Q: The target is an integron gene cassette protein: MKKTFALTHEKKAPARLVDAIKNELKKYLKRERAKALPNDVDFWDFACRFGADEASAKPLHLAEMNAALDQAEATGWTSCYIEIIAKPGHRSTKG

The starting minibinder is: GRKVEDIKLIKIEEIEYEPLEEPPPGIPRIEKKYFVELKDGYVLLYFFKNGSAFASLQKKDGFFFEELFLDAKEEDPEELFKELLEELKKELQ

This is the structural model for those sequences.
């Protein structure tokens, strides 16, 4: 996923928009995690970036995404860019 | 989905995570990351420096997926996993 979301709307509060974004991310992650693991991949991990726009987006861990969205709303951002790309996850190499 | 009692722990191992160069301000920093092997899936378990935890549970069939935040009472990953199961039981029942 590489997508820009509005955090302002004529009729919806920003908190409702943030909740809708979180639900869309949950559905996206469910679909990505359901994909078959390639050979030599132990789990799906995710490379994430977040910012006010694509140019200013910075890396963060997926576990931090919901807090980052809440913070963007509280700060008064008008939009945000979310990037979540599945990447191979590996266990410790001593298996 | 399946019920919590179907979740069987195989083992827990600490795995590396990539530190952020510019961590988000005001968001808890990850201190440790664990891979929890289950009979039919896995948990990615993150322990934060502020004593909280985040868990992402995925079953192999792809239909059961849960994410939870915990107030971690212990840093021991086996105890964190037990706390996760207790919280999942409350949410799914």
């Amino acid at each position: 996923m590489k997508k820009t979301f509005a955090l302002t709307h004529e009729k919806k509060a920003p908190a409702r928009l943030v909740d809708a974004i979180k639900n869309e991310l949950k559905k996206y992650l469910k679909r990505e995690r359901a994909k078959a693991l390639p050979n030599d991949v132990d789990f799906w991990d995710f490379a994430c970036r977040f910012g006010a726009d694509e140019a200013s987006a910075k890396p963060l861990h997926l576990a931090e995404m919901n807090a980052a969205l809440d913070q963007a709303e509280a700060t008064g951002w008008t939009s945000c860019y979310i990037e979540i790309i599945a990447k191979p996850g590996h266990r410790s190499t001593k298996g | 989905g399946r019920k919590v009692e179907d979740i069987k722990l195989i083992k827990i191992e600490e795995i590396e995570y990539e530190p952020l160069e510019e961590p988000p301000p005001g968001i808890p920093r990850i201190e440790k990351k664990y891979f929890v092997e289950l009979k039919d899936g896995y948990v990615l378990l993150y322990f934060f420096k502020n004593g909280s935890a985040f868990a992402s549970l995925q079953k192999k069939d792809g239909f059961f997926f849960e994410e939870l935040f915990l107030d971690a009472k212990e840093e021991d990953p086996e105890e964190l996993f037990k706390e996760l199961l207790e919280e999942l039981k409350k949410e799914l029942q």

A: All structures and binding effects here are computed, and would take experiments to confirm.

Q: What does Leu20Lys + Ile30Val do to the binder?

A: It is predicted to weaken binding. In the starting binder's loop, Leu20 rests on target Pro59, Leu60 and His61, and Ile30 also meets that histidine. The variant cannot be placed reliably, so its contacts are unknown.

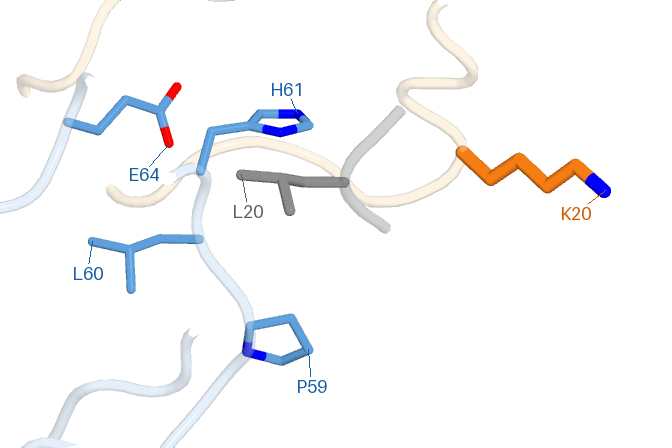
Leu20Lys laid onto the earlier pose near target Pro59, Leu60, His61 and Glu64, with the old side chain gray, the new orange and target residues blue. Dashes in these pictures mark polar contacts in a single prediction; the description keeps to bonds found in a majority of the models.

Q: What about Ser56Asp + Phe65Tyr?

A: Predicted affinity is about unchanged. On the binder's strands, Asp56 turns a hydrogen bond with target Arg33 into a salt bridge, and Tyr65 gains contact with target Lys26, Leu29 and Arg33. These additions bring no clear benefit, so the starting design remains the running best.

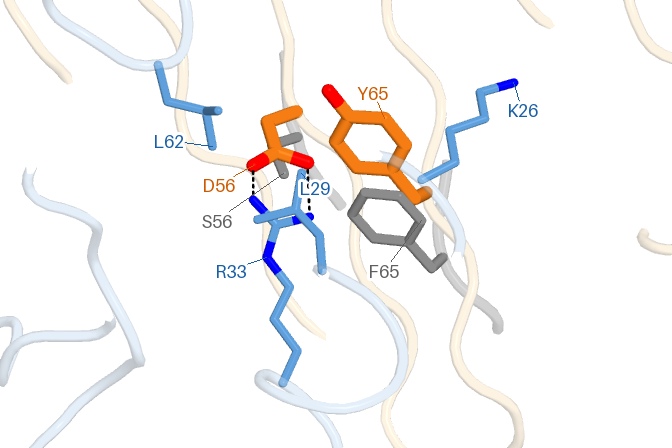
Ser56Asp + Phe65Tyr with target Lys26, Leu29, Arg33 and Leu62.

Q: And Glu18Lys + Tyr46Phe?

A: The modelled interaction gets weaker. Originally, binder Glu18 makes a backbone hydrogen bond with target His61, while binder Tyr46, on a strand, covers target Ala63. With no dependable pose for the variant, contacts cannot explain the loss.

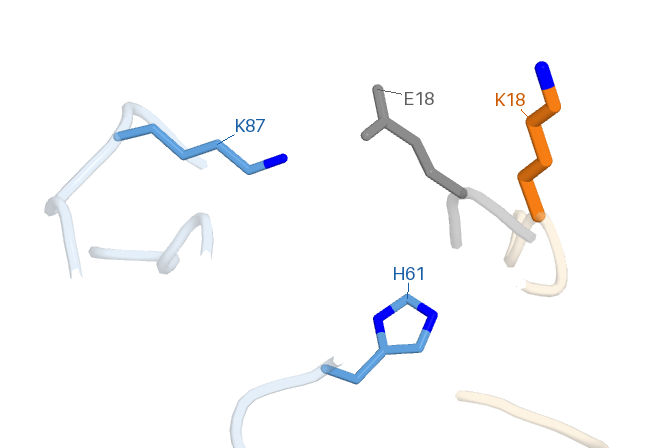
Glu18Lys with target His61 and Lys87.

Q: How does Leu20Glu + Gly26Asp fare?

A: Predicted affinity falls, and the variant's placement is uncertain. Binder Gly26 only grazes target Gln71, whereas Leu20 covers the target's Pro59 to His61 stretch. A charge may suit that largely nonpolar patch poorly, though losing a flexible loop glycine could also matter.

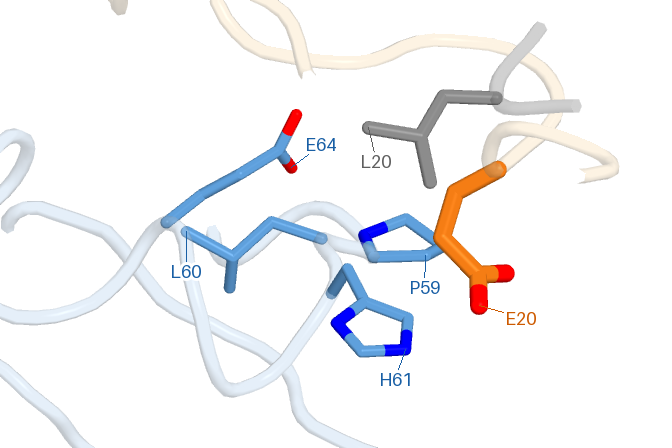
Leu20Glu with target Pro59, Leu60, His61 and Glu64.

Q: What happens with Glu37Arg + Tyr46Arg?

A: This variant is predicted to bind much more weakly, and has no trustworthy pose. The strand edits remove the acid that pairs with target Arg91 and the ring over target Ala63. Repulsion between binder Arg37 and target Arg91 is one possible cause.

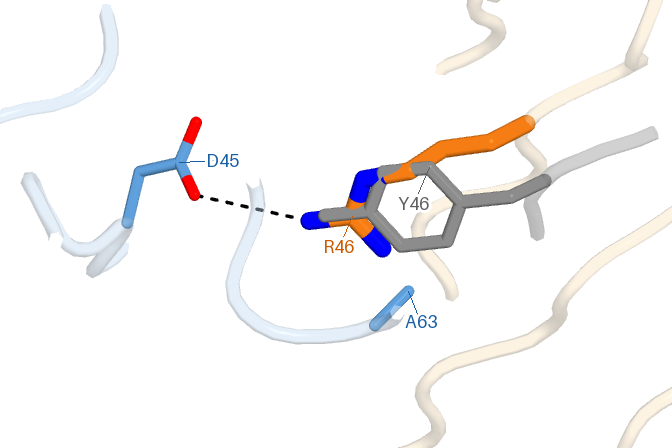
Tyr46Arg with target Asp45 and Ala63.

Q: And Tyr17Val + Ile30Val?

A: The pair is predicted to strengthen binding, and becomes the running best. Binder position 17 only brushes target His61 either way. Binder Val30 keeps its contact with that histidine and now meets target Glu64, adding a backbone hydrogen bond. A smaller side chain may let the loop settle closer, though neither edit is isolated. Since Val30 is acceptable here, Leu20Lys looks the likelier cause of the first variant's loss.

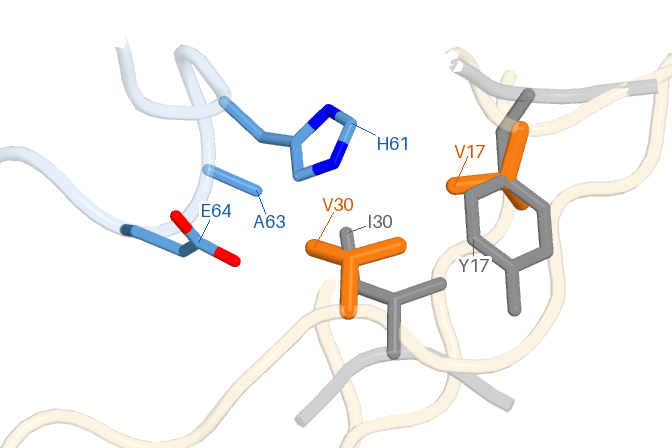
Tyr17Val + Ile30Val with target His61, Ala63 and Glu64.

Q: What does Glu18Gln + Pro25Asn do on that background?

A: Predicted binding stays much the same, and neither edit is kept. Binder Gln18 retains the backbone bond to target His61 and trades a salt bridge with target Lys87 for a hydrogen bond, suggesting the charge is dispensable. Binder Asn25 forms a backbone hydrogen bond with target Gln71, which the proline only skims.

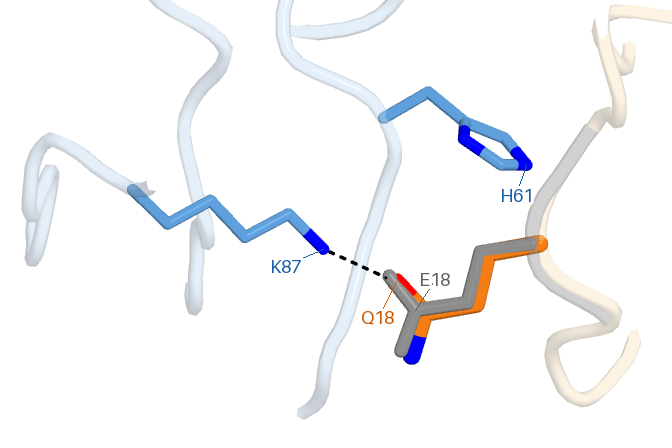
Glu18Gln with target His61 and Lys87.

Q: How about Ile15Val + Leu20Asn?

A: Predicted affinity falls sharply. The binder's shorter Val15 no longer sits against target Phe43 and Arg91, and its polar Asn20 loses hold of target Pro59, Leu60 and His61. Two hydrophobic loop anchors go together, so either could be responsible.

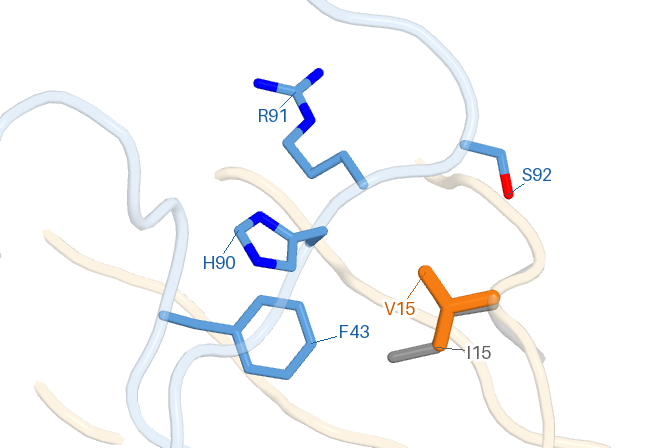
Ile15Val with target Phe43, His90, Arg91 and Ser92.

Q: And Glu18Tyr + Val30Thr?

A: These edits are predicted to destabilize the complex greatly. Binder position 18 loses target His61 and Lys87, and position 30 loses target His61 and Glu64. Neighboring binder Arg29 also gives up its salt bridge to that glutamate. Tyrosine's bulk or threonine's polarity may unseat the loop.

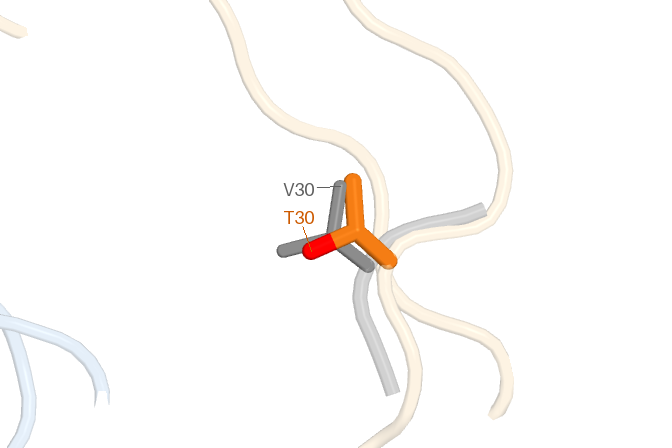
Val30Thr, with the earlier binder laid onto the variant's pose.

Q: What comes of Ile15Tyr + Tyr46Leu?

A: The variant is predicted to bind more weakly. Binder Tyr15 hydrogen bonds to the backbone of target Arg91 and Ser92 but leaves target Phe43, while binder Leu46 scarcely reaches target Ala63. The new polar bonds apparently fail to repay the lost nonpolar packing.

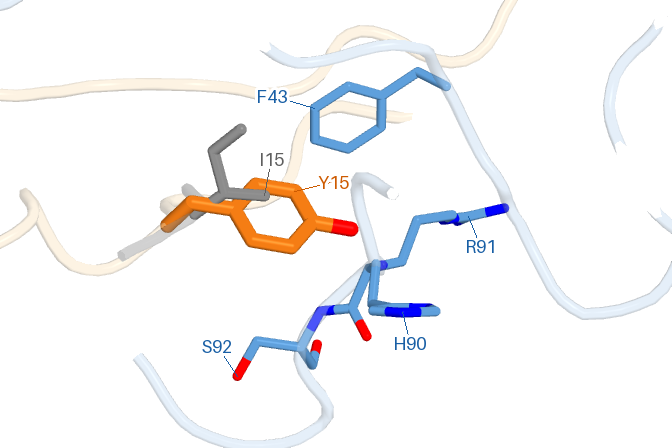
Ile15Tyr with target Phe43, His90, Arg91 and Ser92.

Q: What about Pro24Ile + Leu84Phe?

A: Predicted affinity rises, making this the running best. Binder Pro24 has no lasting contact, but Ile24 nestles against target Ala68, Gln71, Ala72 and Trp77. Covering that mostly hydrophobic surface is the likely gain. Position 84, in the binder's helix, stays off the interface, though an indirect contribution is possible.

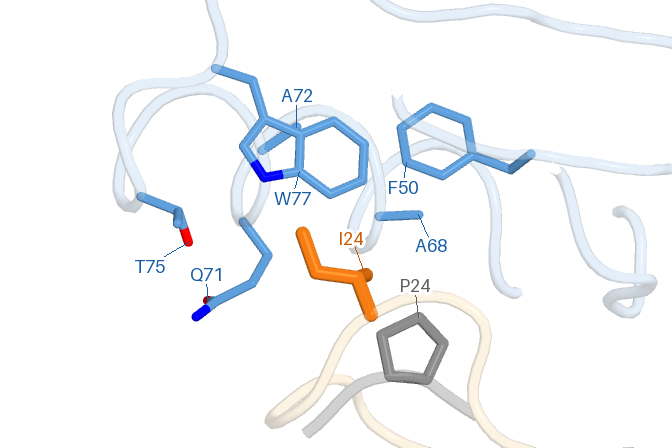
Pro24Ile with target Phe50, Ala68, Gln71, Ala72, Thr75 and Trp77.

Q: And Glu22Asp + Ile27Tyr?

A: The modelled interaction gets far weaker. Either acid at binder position 22 makes only glancing contact with target Lys58. Binder Tyr27 still meets target Ala67 and Ala68, but exchanges Gln71 for Glu64. A large ring may fit this helix face less well, although such modest contact changes hardly explain the size of the drop.

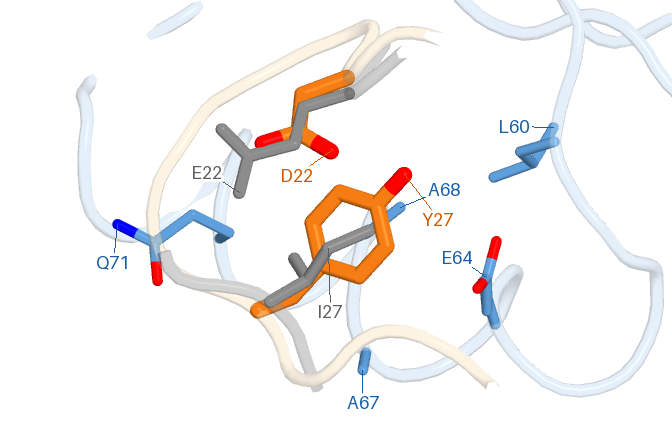
Glu22Asp + Ile27Tyr with target Leu60, Glu64, Ala67, Ala68 and Gln71.

Q: How does Pro23Val + Gln58His do?

A: It is predicted to bind more tightly, and both edits join the running best. Binder Val23 keeps the proline's contact with target Phe50 and meets target Lys58 in place of Leu60. On the binder's strands, His58 lies against target Arg33 as the glutamine does, and Phe64 joins it. Other contacts disappear, so the source of the gain is unclear.

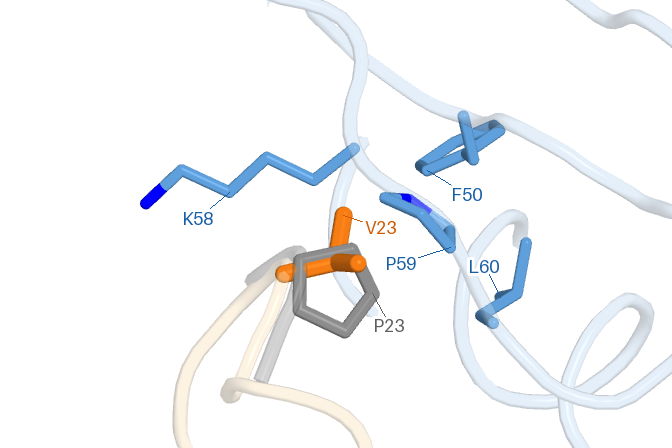
Pro23Val with target Phe50, Lys58, Pro59 and Leu60.

Q: What happens with Leu20Tyr + Leu45Ile?

A: Predicted affinity holds roughly level, and the running best stands. Binder Tyr20 covers target Pro59, Leu60 and His61 just as leucine does, while strand position 45 stays out of contact. This patch seems to accept either an aliphatic or an aromatic partner.

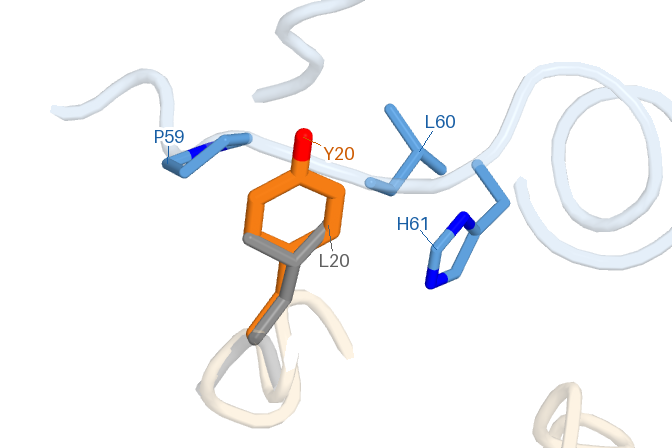
Leu20Tyr with target Pro59, Leu60 and His61.

Q: And Glu14Leu + Phe35Val?

A: Together they are predicted to weaken binding greatly. Both sit on binder strands. Position 14 loses its backbone hydrogen bond to target Ser92. Val35 still touches target Phe43 and Arg91, but presumably offers them less surface than an aromatic ring.

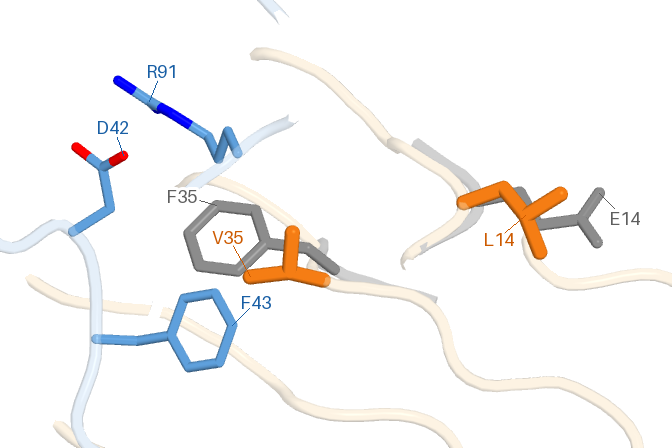
Glu14Leu + Phe35Val with target Asp42, Phe43 and Arg91.

Q: What about Arg29Asn + Tyr42Gln?

A: Predicted affinity falls steeply. In the binder's loop, the short, neutral Asn29 loses arginine's salt bridge to target Glu64. On a binder strand, Gln42 hardly reaches target Phe43, which the tyrosine lies against. Either loss could matter.

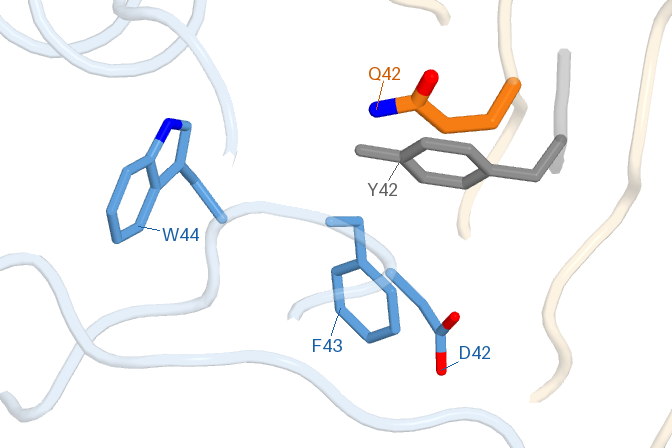
Tyr42Gln with target Asp42, Phe43 and Trp44.

Q: Which design is best overall?

A: The one carrying Tyr17Val + Pro23Val + Pro24Ile + Ile30Val + Gln58His + Leu84Phe. It is predicted to bind far more tightly than the start, with a confidently modelled interface.

Its sequence is: GRKVEDIKLIKIEEIEVEPLEEVIPGIPRVEKKYFVELKDGYVLLYFFKNGSAFASLHKKDGFFFEELFLDAKEEDPEELFKEFLEELKKELQ

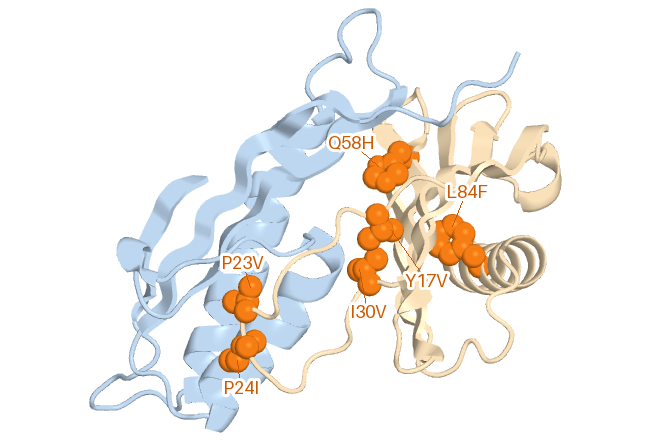
The final complex, with the target pale blue, the binder pale orange and changed side chains as orange spheres.

Q: What does this target want from a binder?

A: The predictions favor hydrophobic coverage of two regions. In one, the binder's loop puts leucine or tyrosine at 20 over target Pro59 to His61, Val23 on target Phe50, Ile24 and Ile27 along the target helix around Ala68, and a compact Val30 beside target His61. In the other, binder Ile15, Phe35, Tyr42 and Leu44 surround target Phe43. Binder Tyr46 and Phe48 also cover target Ala63, while binder His58 and Phe64 meet target Arg33.

Salt bridges link binder Glu13 and Glu37 to target Arg91, binder Arg29 to target Glu64, and binder Lys33 to target Asp45. Backbone hydrogen bonds at binder positions 14, 18, 25 and 30 accompany them.

Because the edits come in pairs, rules for single positions are inferences. Still, the predictions disfavor charged or small polar residues at binder position 20, threonine at 30, tyrosine at 27, replacing Ile15 or the aromatics at 35, 42 and 46, and losing the matching charges at 29 and 37. Extra polar contacts alone do not reliably raise predicted affinity.